# Minibinder variants against a Burkholderiaceae helix-turn-helix protein

Target sequence: MSLHHENIAWRFEIPGLKKIVLLAITRNAHLTTLEGFITHQRLSHECGVSESAARKFVAELERDGYFVRMRVPGRGVQYRLTLPQGEPRA

Starting binder: MSPEHKRMIAEVRADMARMIREHREQMRREGGPDAPERTRRFFRFLGEDFGEFMRDIEAAEAAQ

Computed backbone of the complex, before any changes:
Amino acid sequence: MSLHHENIAWRFEIPGLKKIVLLAITRNAHLTTLEGFITHQRLSHECGVSESAARKFVAELERDGYFVRMRVPGRGVQYRLTLPQGEPRA
Amino acid sequence: MSPEHKRMIAEVRADMARMIREHREQMRREGGPDAPERTRRFFRFLGEDFGEFMRDIEAAEAAQ
């Protein structure tokens, strides 16, 4: 049972396809550091959504506080999960 | 199974239904020749994540 924070992601009320991207991001993160690296192309491939949708949803999820993005040189998204501590669902 | 766990499962299933509808619409709009492969990956990903969610539920039920 190594995916505790991924199951927490299921509890957030997120509409539609944006949720699958959050699930992918939480699945990809290290269990202990909560950090990960993934490209938008990889997200698109794994989730079966378009790359433009993946880019949009990553920006929205970052804005909404589900992770912070580390601005390091290189390709892709370097991030750490922060997951909001509010009520995931009523 | 507890009422709380039944509710959680129902919510996840409802979320999946909405995700499936939206994915179908995205594939109609912009899926292109790769739409069948993208659809297979989408359902595989959902199945894997739902499976892990259900394993967590089953573990919680076993601990009760």

Every structure and binding effect described here is a computer prediction, not a measurement.

## 1. E22Y

Glu22, in the binder's first helix, rests on the target's Gly16 and Leu17 and hydrogen-bonds to the Leu17 backbone. Suppose E22Y is introduced: what happens to predicted binding?

It weakens sharply, and no reliable binding pose emerges. A bulky ring may fit poorly so close to the target's backbone. The starting design remains the template, the best design so far.

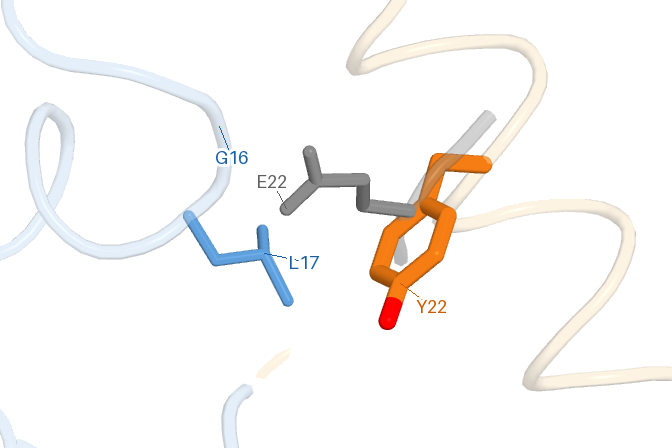
E22Y overlaid on the template's pose near target Gly16 and Leu17, with the old side chain gray, the new one orange and target residues blue. Here and below, any dashes link polar atoms that lie close in one sampled model; the discussion ignores those that don't recur across predictions.

## 2. R38Y

Arg38, in the binder's second helix, lies against the target's Gly48. Would R38Y likely compromise the binder's hold?

Yes, severely, and the model cannot place the variant with confidence. A rigid ring probably cannot follow this loop as a flexible chain can.

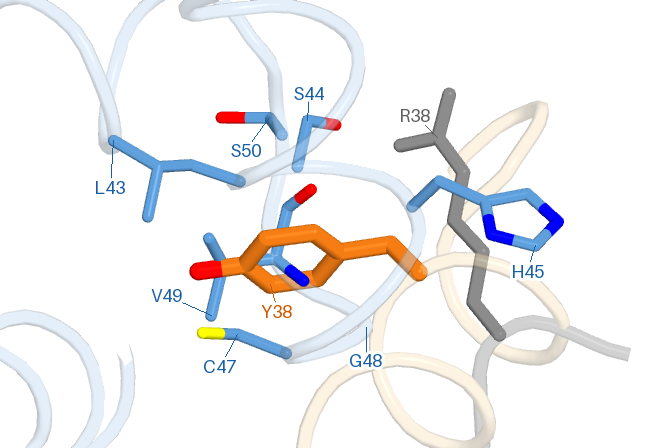
R38Y overlaid on the template's pose near target His45, Gly48, Val49 and Ser50.

## 3. E30N

The binder's first-helix Glu30 hydrogen-bonds to the target's Ser50. Where does E30N stand relative to the template in predicted binding?

Behind it, with no dependable pose. Asparagine can form hydrogen bonds, but it is uncharged and may be too short to reach the serine.

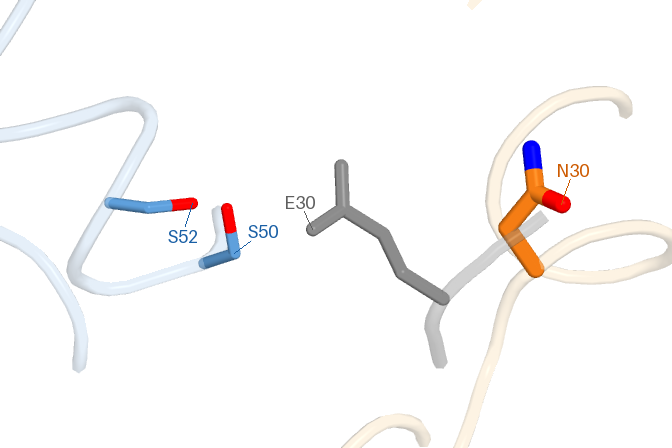
E30N overlaid on the template's pose near target Ser50 and Ser52.

## 4. R38E

R38E reverses the charge of the binder's Arg38, which touches target Gly48. What happens to predicted affinity?

It falls steeply, and the binding position becomes uncertain. Glutamate offers less hydrocarbon for packing and may bring an unpaired charge too close to the loop.

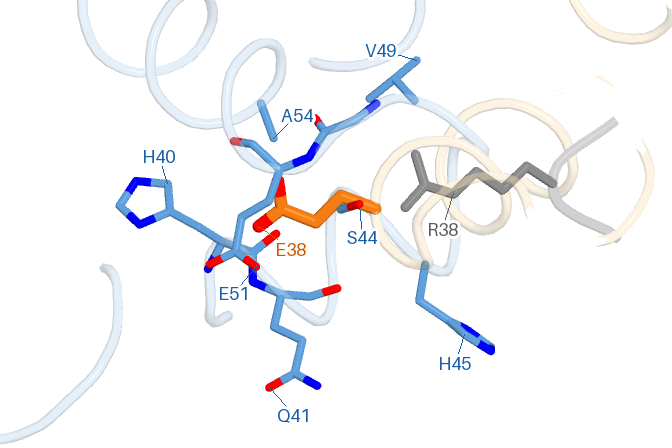
R38E overlaid on the template's pose near target His45, Val49, Ser50 and Glu51.

## 5. F42Y

Phe42, in the binder's second helix, sits on the target's Leu17 and Ile20. Suppose F42Y adds a hydroxyl to it: how is binding expected to respond?

It is expected to weaken greatly, with no convincing pose. This greasy patch probably lacks room or a partner for the hydroxyl.

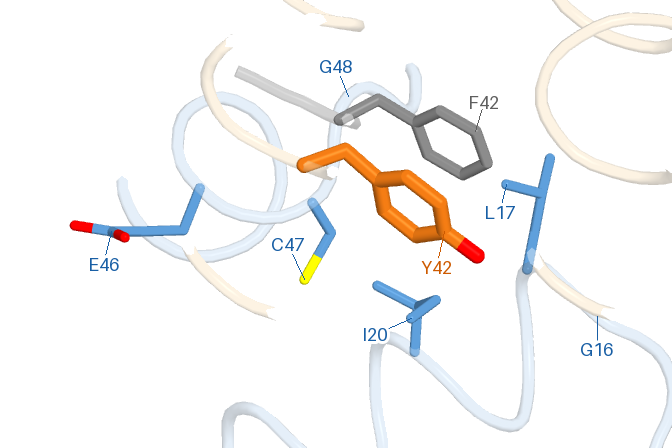
F42Y with target Leu17, Ile20, Cys47 and Gly48.

## 6. Q26Y

The binder's first-helix Gln26 touches target Leu17 and Val49 and hydrogen-bonds to the Ser50 backbone. Would Q26Y likely compromise the hold?

Yes, the predicted hold loosens, although Tyr26 keeps those contacts and adds a hydrogen bond to Ser50. Elsewhere, binder Leu46 gains target Trp10 and binder Glu52 pairs with target Arg27, but the binder's Phe42 and Leu46 leave Leu17 and Ile20, respectively. The larger ring may disturb that hydrophobic packing.

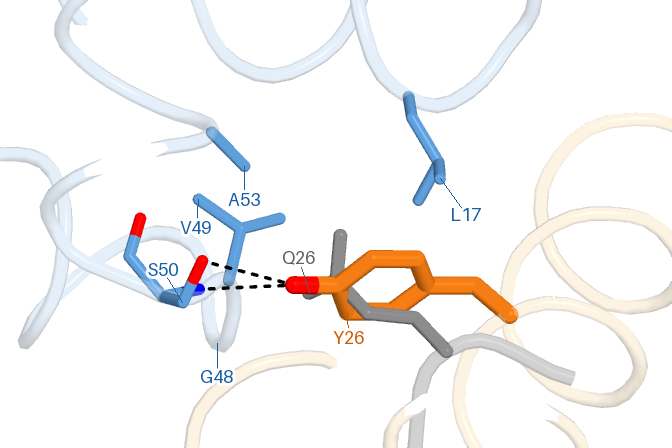
Q26Y with target Leu17, Val49, Ser50 and Ala53.

## 7. E30A

E30A trims the binder's Glu30, the hydrogen-bond partner of target Ser50, to a methyl group. How does this variant compare with the template?

It is predicted to bind more weakly and has no trustworthy pose. Together with E30N, this suggests that glutamate's reach and hydrogen bonding help secure this end of the helix.

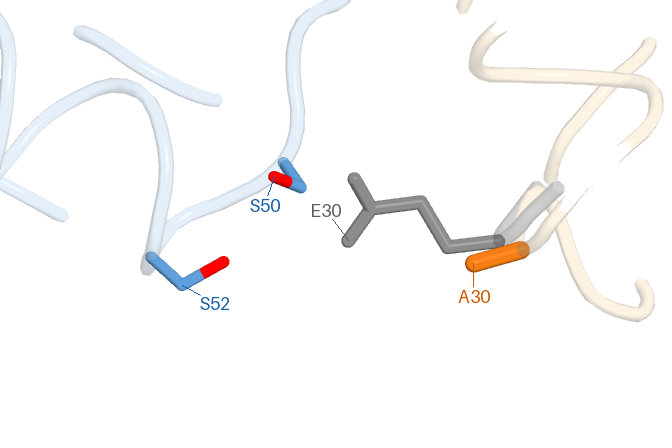
E30A overlaid on the template's pose near target Ser50 and Ser52.

## 8. E22H+R38H

The binder's Glu22 contacts target Gly16 and Leu17, and its Arg38 contacts Gly48. What happens to computed affinity with E22H+R38H?

It drops heavily, leaving the pose unresolved. Neither mutation can be blamed alone, though the result echoes the cost of a tyrosine ring at each site.

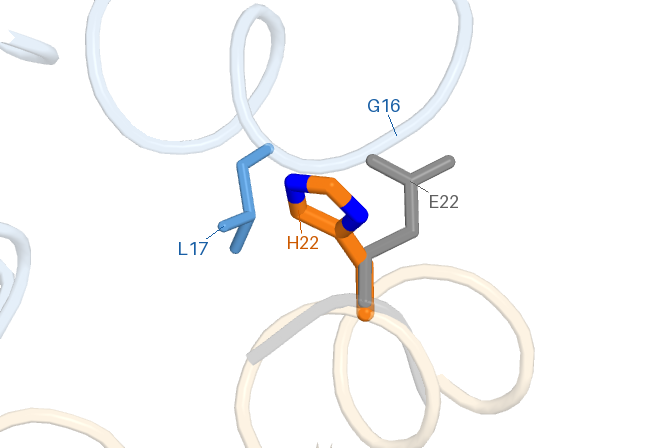
E22H overlaid on the template's pose near target Gly16 and Leu17.

## 9. H23V+R38S

The binder's first-helix His23 leans on target Leu17 and hydrogen-bonds to the backbone of Gly48, which binder Arg38 also touches. Suppose H23V+R38S is introduced: what does the model expect?

Much weaker binding, without a settled pose. Valine's side chain cannot hydrogen-bond and serine is short, so both links to Gly48 may be lost. Their separate costs are unknown.

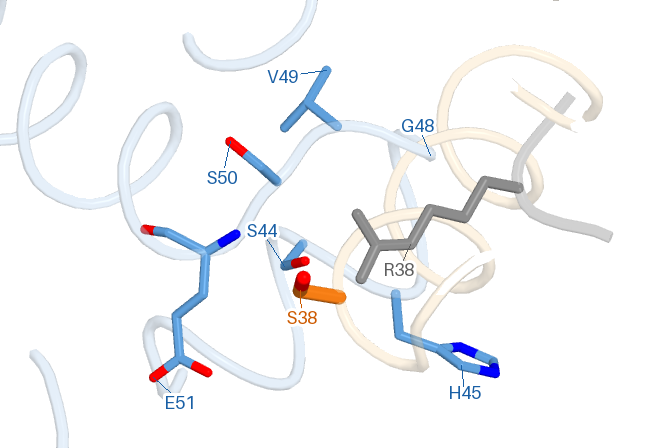
R38S overlaid on the template's pose near target Gly48, Val49 and Ser50.

## 10. F45Y

Phe45, in the binder's second helix, nestles among target Ile20, Leu23, Ala24 and Arg27. Would F45Y likely compromise the hold?

Yes, the predicted loss is large, and no pose is credible. As at position 42, burying a hydroxyl against a mostly nonpolar surface is probably costly.

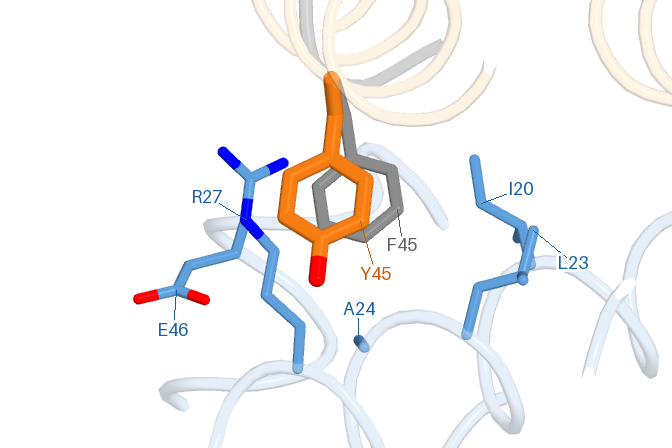
F45Y with target Ile20, Leu23, Ala24, Arg27 and Glu46.

## 11. Q26L+E52D

The binder's Gln26 contacts target Leu17, Val49 and the Ser50 backbone. Its second-helix Glu52 touches target Leu3 and lies near the like-charged Glu6. Where does Q26L+E52D stand in predicted binding?

Ahead, and it becomes the template. Leu26 gives up the hydrogen bond but stays on Leu17 and Val49, plausibly a good hydrophobic match. Asp52 leaves Leu3 and, though still near Glu6, forms a salt bridge with target Arg27. Nearby, binder Leu46 trades target Ile20 for Trp10. Either mutation, or both, could supply the gain.

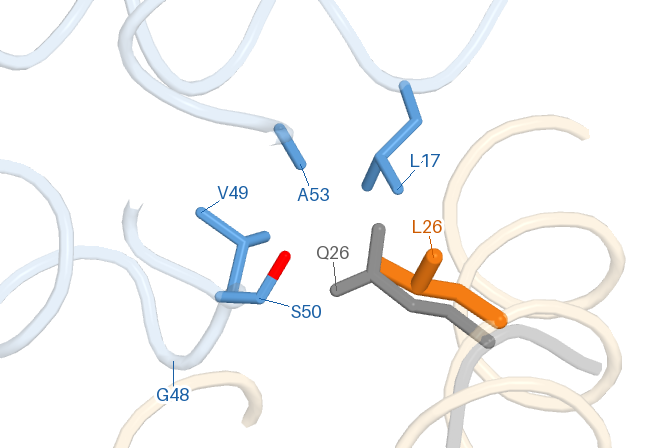
Q26L with target Leu17, Val49, Ser50 and Ala53.

## 12. R38M

In this template, binder Arg38 lies against target Gly48 and Ser50. What happens to predicted affinity with R38M?

It rises, and the mutation is carried forward. Met38 covers Gly48 and Val49, while binder Asp49 is no longer close to the like-charged target Glu6. Methionine is long and flexible like arginine, unlike the rings and shorter polar residues tried here. That shape, rather than positive charge, seems to suit the loop.

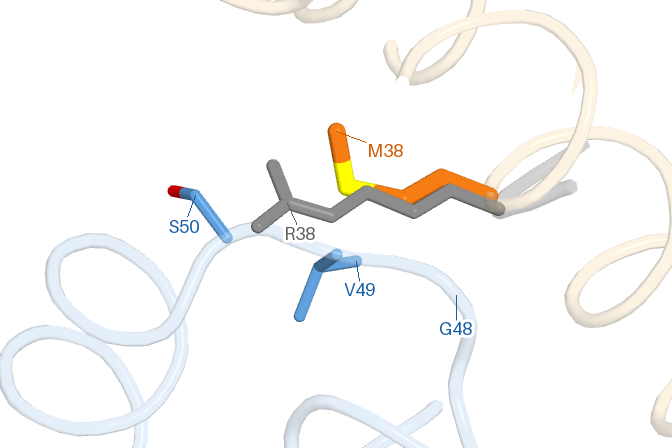
R38M with target Gly48, Val49 and Ser50.

## 13. D15K+F53Q

The binder's first-helix Asp15 touches target Trp10 and forms a salt bridge with Lys19, while its second-helix Phe53 rests on Leu3 and Trp10. Suppose D15K+F53Q is introduced: what happens to modelled binding?

It weakens dramatically. Lys15 puts a positive charge beside Lys19, Gln53 makes no lasting contact, and the binder's Met19 and Glu22 lose their packing against target Leu17. Repulsion and lost aromatic packing may both contribute, but this variant cannot separate them.

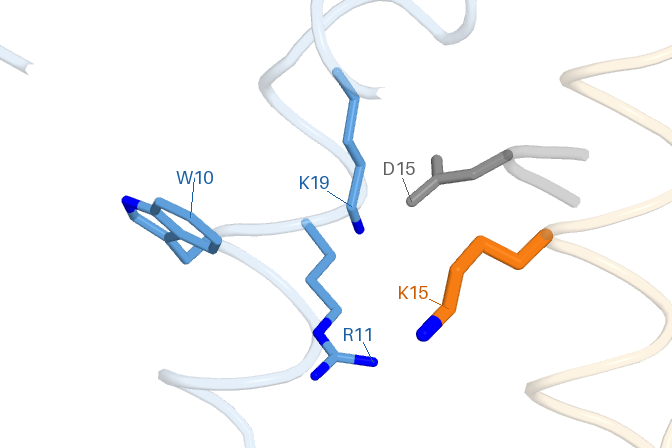
D15K with target Trp10, Arg11 and Lys19.

## 14. D49N

Asp49, in the binder's second helix, touches target Leu23 and forms a salt bridge with Arg27. Would D49N likely compromise the hold?

No, the hold is predicted to tighten, and this variant becomes the template. Asn49 hydrogen-bonds to Arg27, keeps Leu23 and adds Trp10. Binder Arg18 also settles onto target Pro15 and Gly16, and binder Phe45 onto Arg27. A neutral amide probably suits these nonpolar neighbors better, especially with binder Asp52 available to balance Arg27's charge.

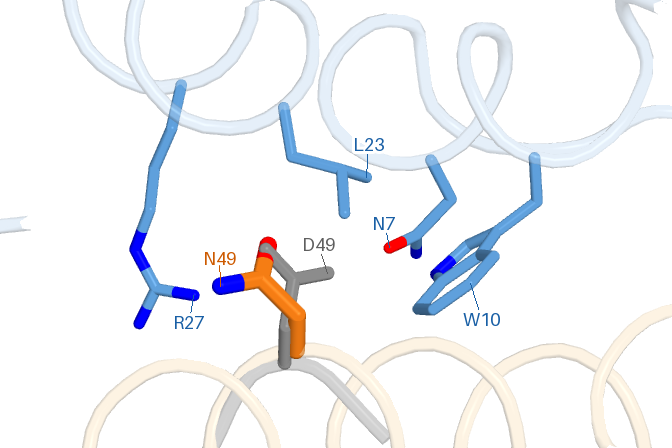
D49N with target Asn7, Trp10, Leu23 and Arg27.

## 15. D56H

The binder's second-helix Asp56 touches target Leu3 and hydrogen-bonds to Asn7 and the His4 backbone. Where does D56H stand in predicted binding?

About level with the template, which is retained. His56 exchanges the Leu3 and His4 contacts for packing against Glu6 and Asn7. It keeps a hydrogen bond to Asn7, which may be enough.

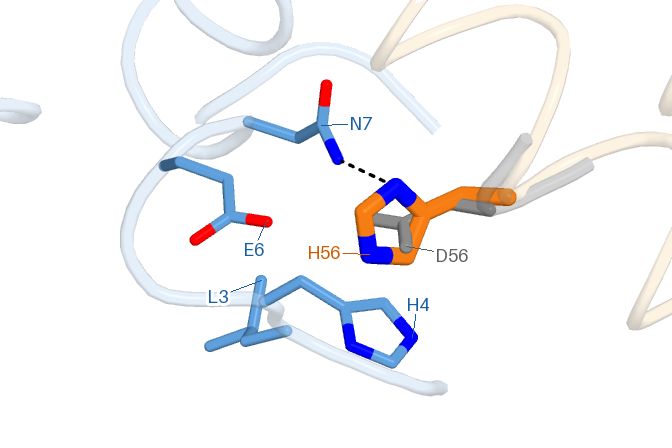
D56H with target Leu3, His4, Glu6 and Asn7.

## 16. E11Q

The binder's first-helix Glu11 lies against target Arg89 and forms a salt bridge with it. What happens to computed affinity with E11Q?

It holds roughly steady, so the template stays. Gln11 still touches Arg89 without the charge pairing, and binder Asp56 gains a hydrogen bond to target His4. A salt bridge to the target's tail may be too exposed to add much.

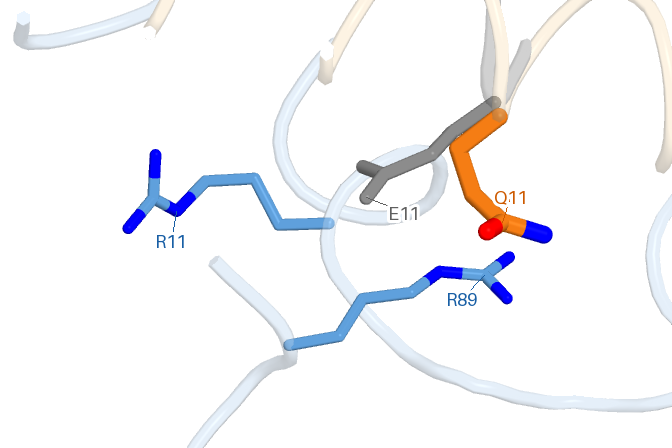
E11Q with target Arg11 and Arg89.

## 17. E22D+A60V

Binder Glu22 contacts target Gly16 and hydrogen-bonds to the Leu17 backbone, while Ala60, late in the second helix, touches target Met1. Suppose E22D+A60V is introduced: what happens to binding?

Little change is predicted, and neither mutation is kept. Asp22 loses Gly16 but preserves the Leu17 hydrogen bond, and Val60 finds no stable contact. Binder Arg18 shifts from target Pro15 and Gly16 toward the like-charged Arg89, while binder Met19 gains Trp10. A shorter acid seems tolerable at position 22, though opposing effects could cancel.

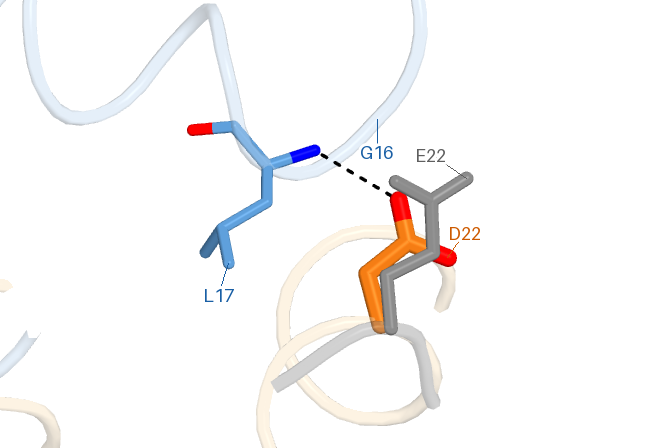
E22D with target Gly16 and Leu17.

## 18. M16L

The binder's first-helix Met16 rests on target Trp10. Would M16L likely compromise the hold?

Yes, predicted binding declines. Leu16 still touches Trp10, and binder Glu11 loses its salt bridge to target Arg89, which E11Q suggests is dispensable. The contacts therefore do not explain the decline; branched leucine may simply fit the tryptophan less well.

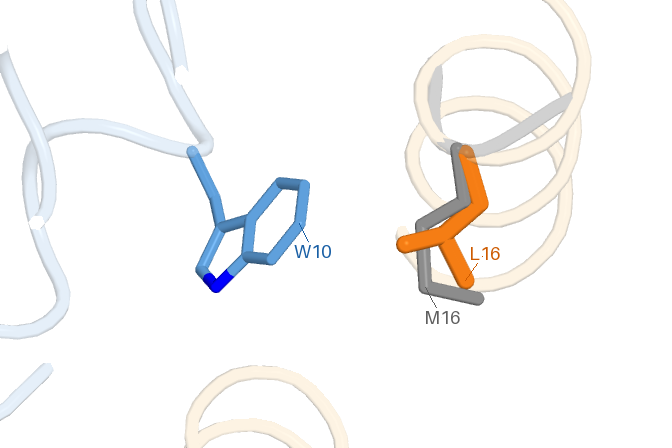
M16L with target Trp10.

## 19. D56S

D56S shortens the binder's Asp56, which contacts target Leu3, His4 and Asn7. How does this variant compare with the template?

Predicted binding is about equal, and the template is unchanged. Ser56 keeps only the hydrogen bond to Asn7. As with histidine, a polar group that reaches Asn7 appears sufficient.

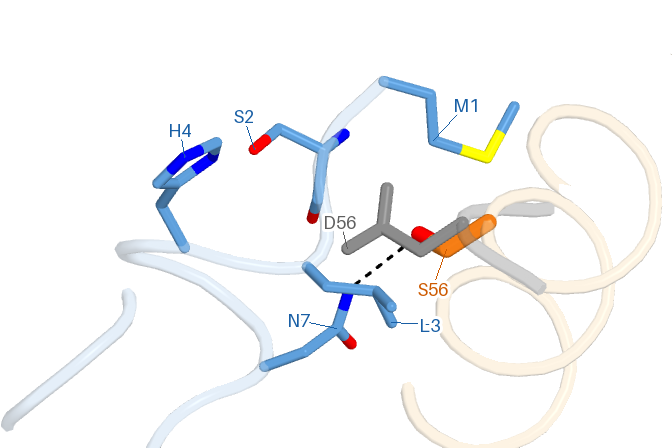
D56S with target Leu3, His4 and Asn7.

## What the predictions favor

The best design carries Q26L+R38M+D49N+E52D. It has a confidently modelled interface and is predicted to bind far better than the starting design.

Final binder: MSPEHKRMIAEVRADMARMIREHRELMRREGGPDAPEMTRRFFRFLGENFGDFMRDIEAAEAAQ

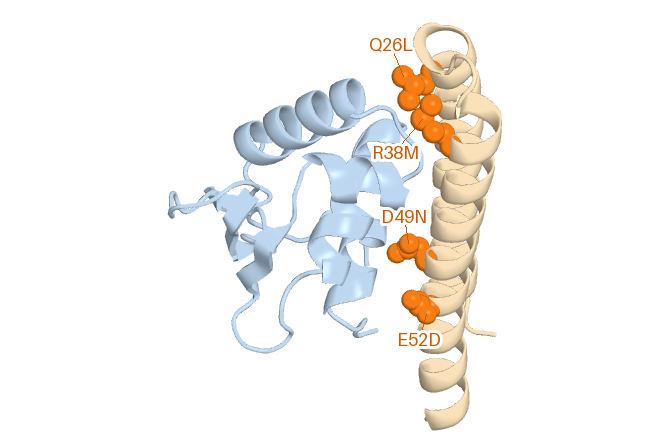
The final complex, with the target pale blue, the binder pale orange and side chains that differ from the start as orange spheres.

The predictions favor a hydrophobic center. The binder's Phe42 and Phe45 cover the target's Leu17, Ile20, Leu23 and Ala24, while its Met16 and Phe53 meet Trp10. Around target Gly48 and Val49, flexible methionine is preferred at binder position 38, and leucine fits at 26, though it was tested only alongside E52D.

Polar binder residues surround this center: an acid at 22 for the target's Leu17 backbone, His23 for the Gly48 backbone, Glu30 for Ser50, Asp15 for Lys19, and neutral Asn49 with Asp52 for Arg27. Binder positions 11 and 56 tolerate the polar alternatives tried.

The changes to avoid in the binder are hydroxyls on the rings at 42 and 45, tyrosine at 22, 26 or 38, glutamate at 38, leucine at 16, a shorter neutral residue at 30, and probably a positive charge at 15, facing the target's Lys19.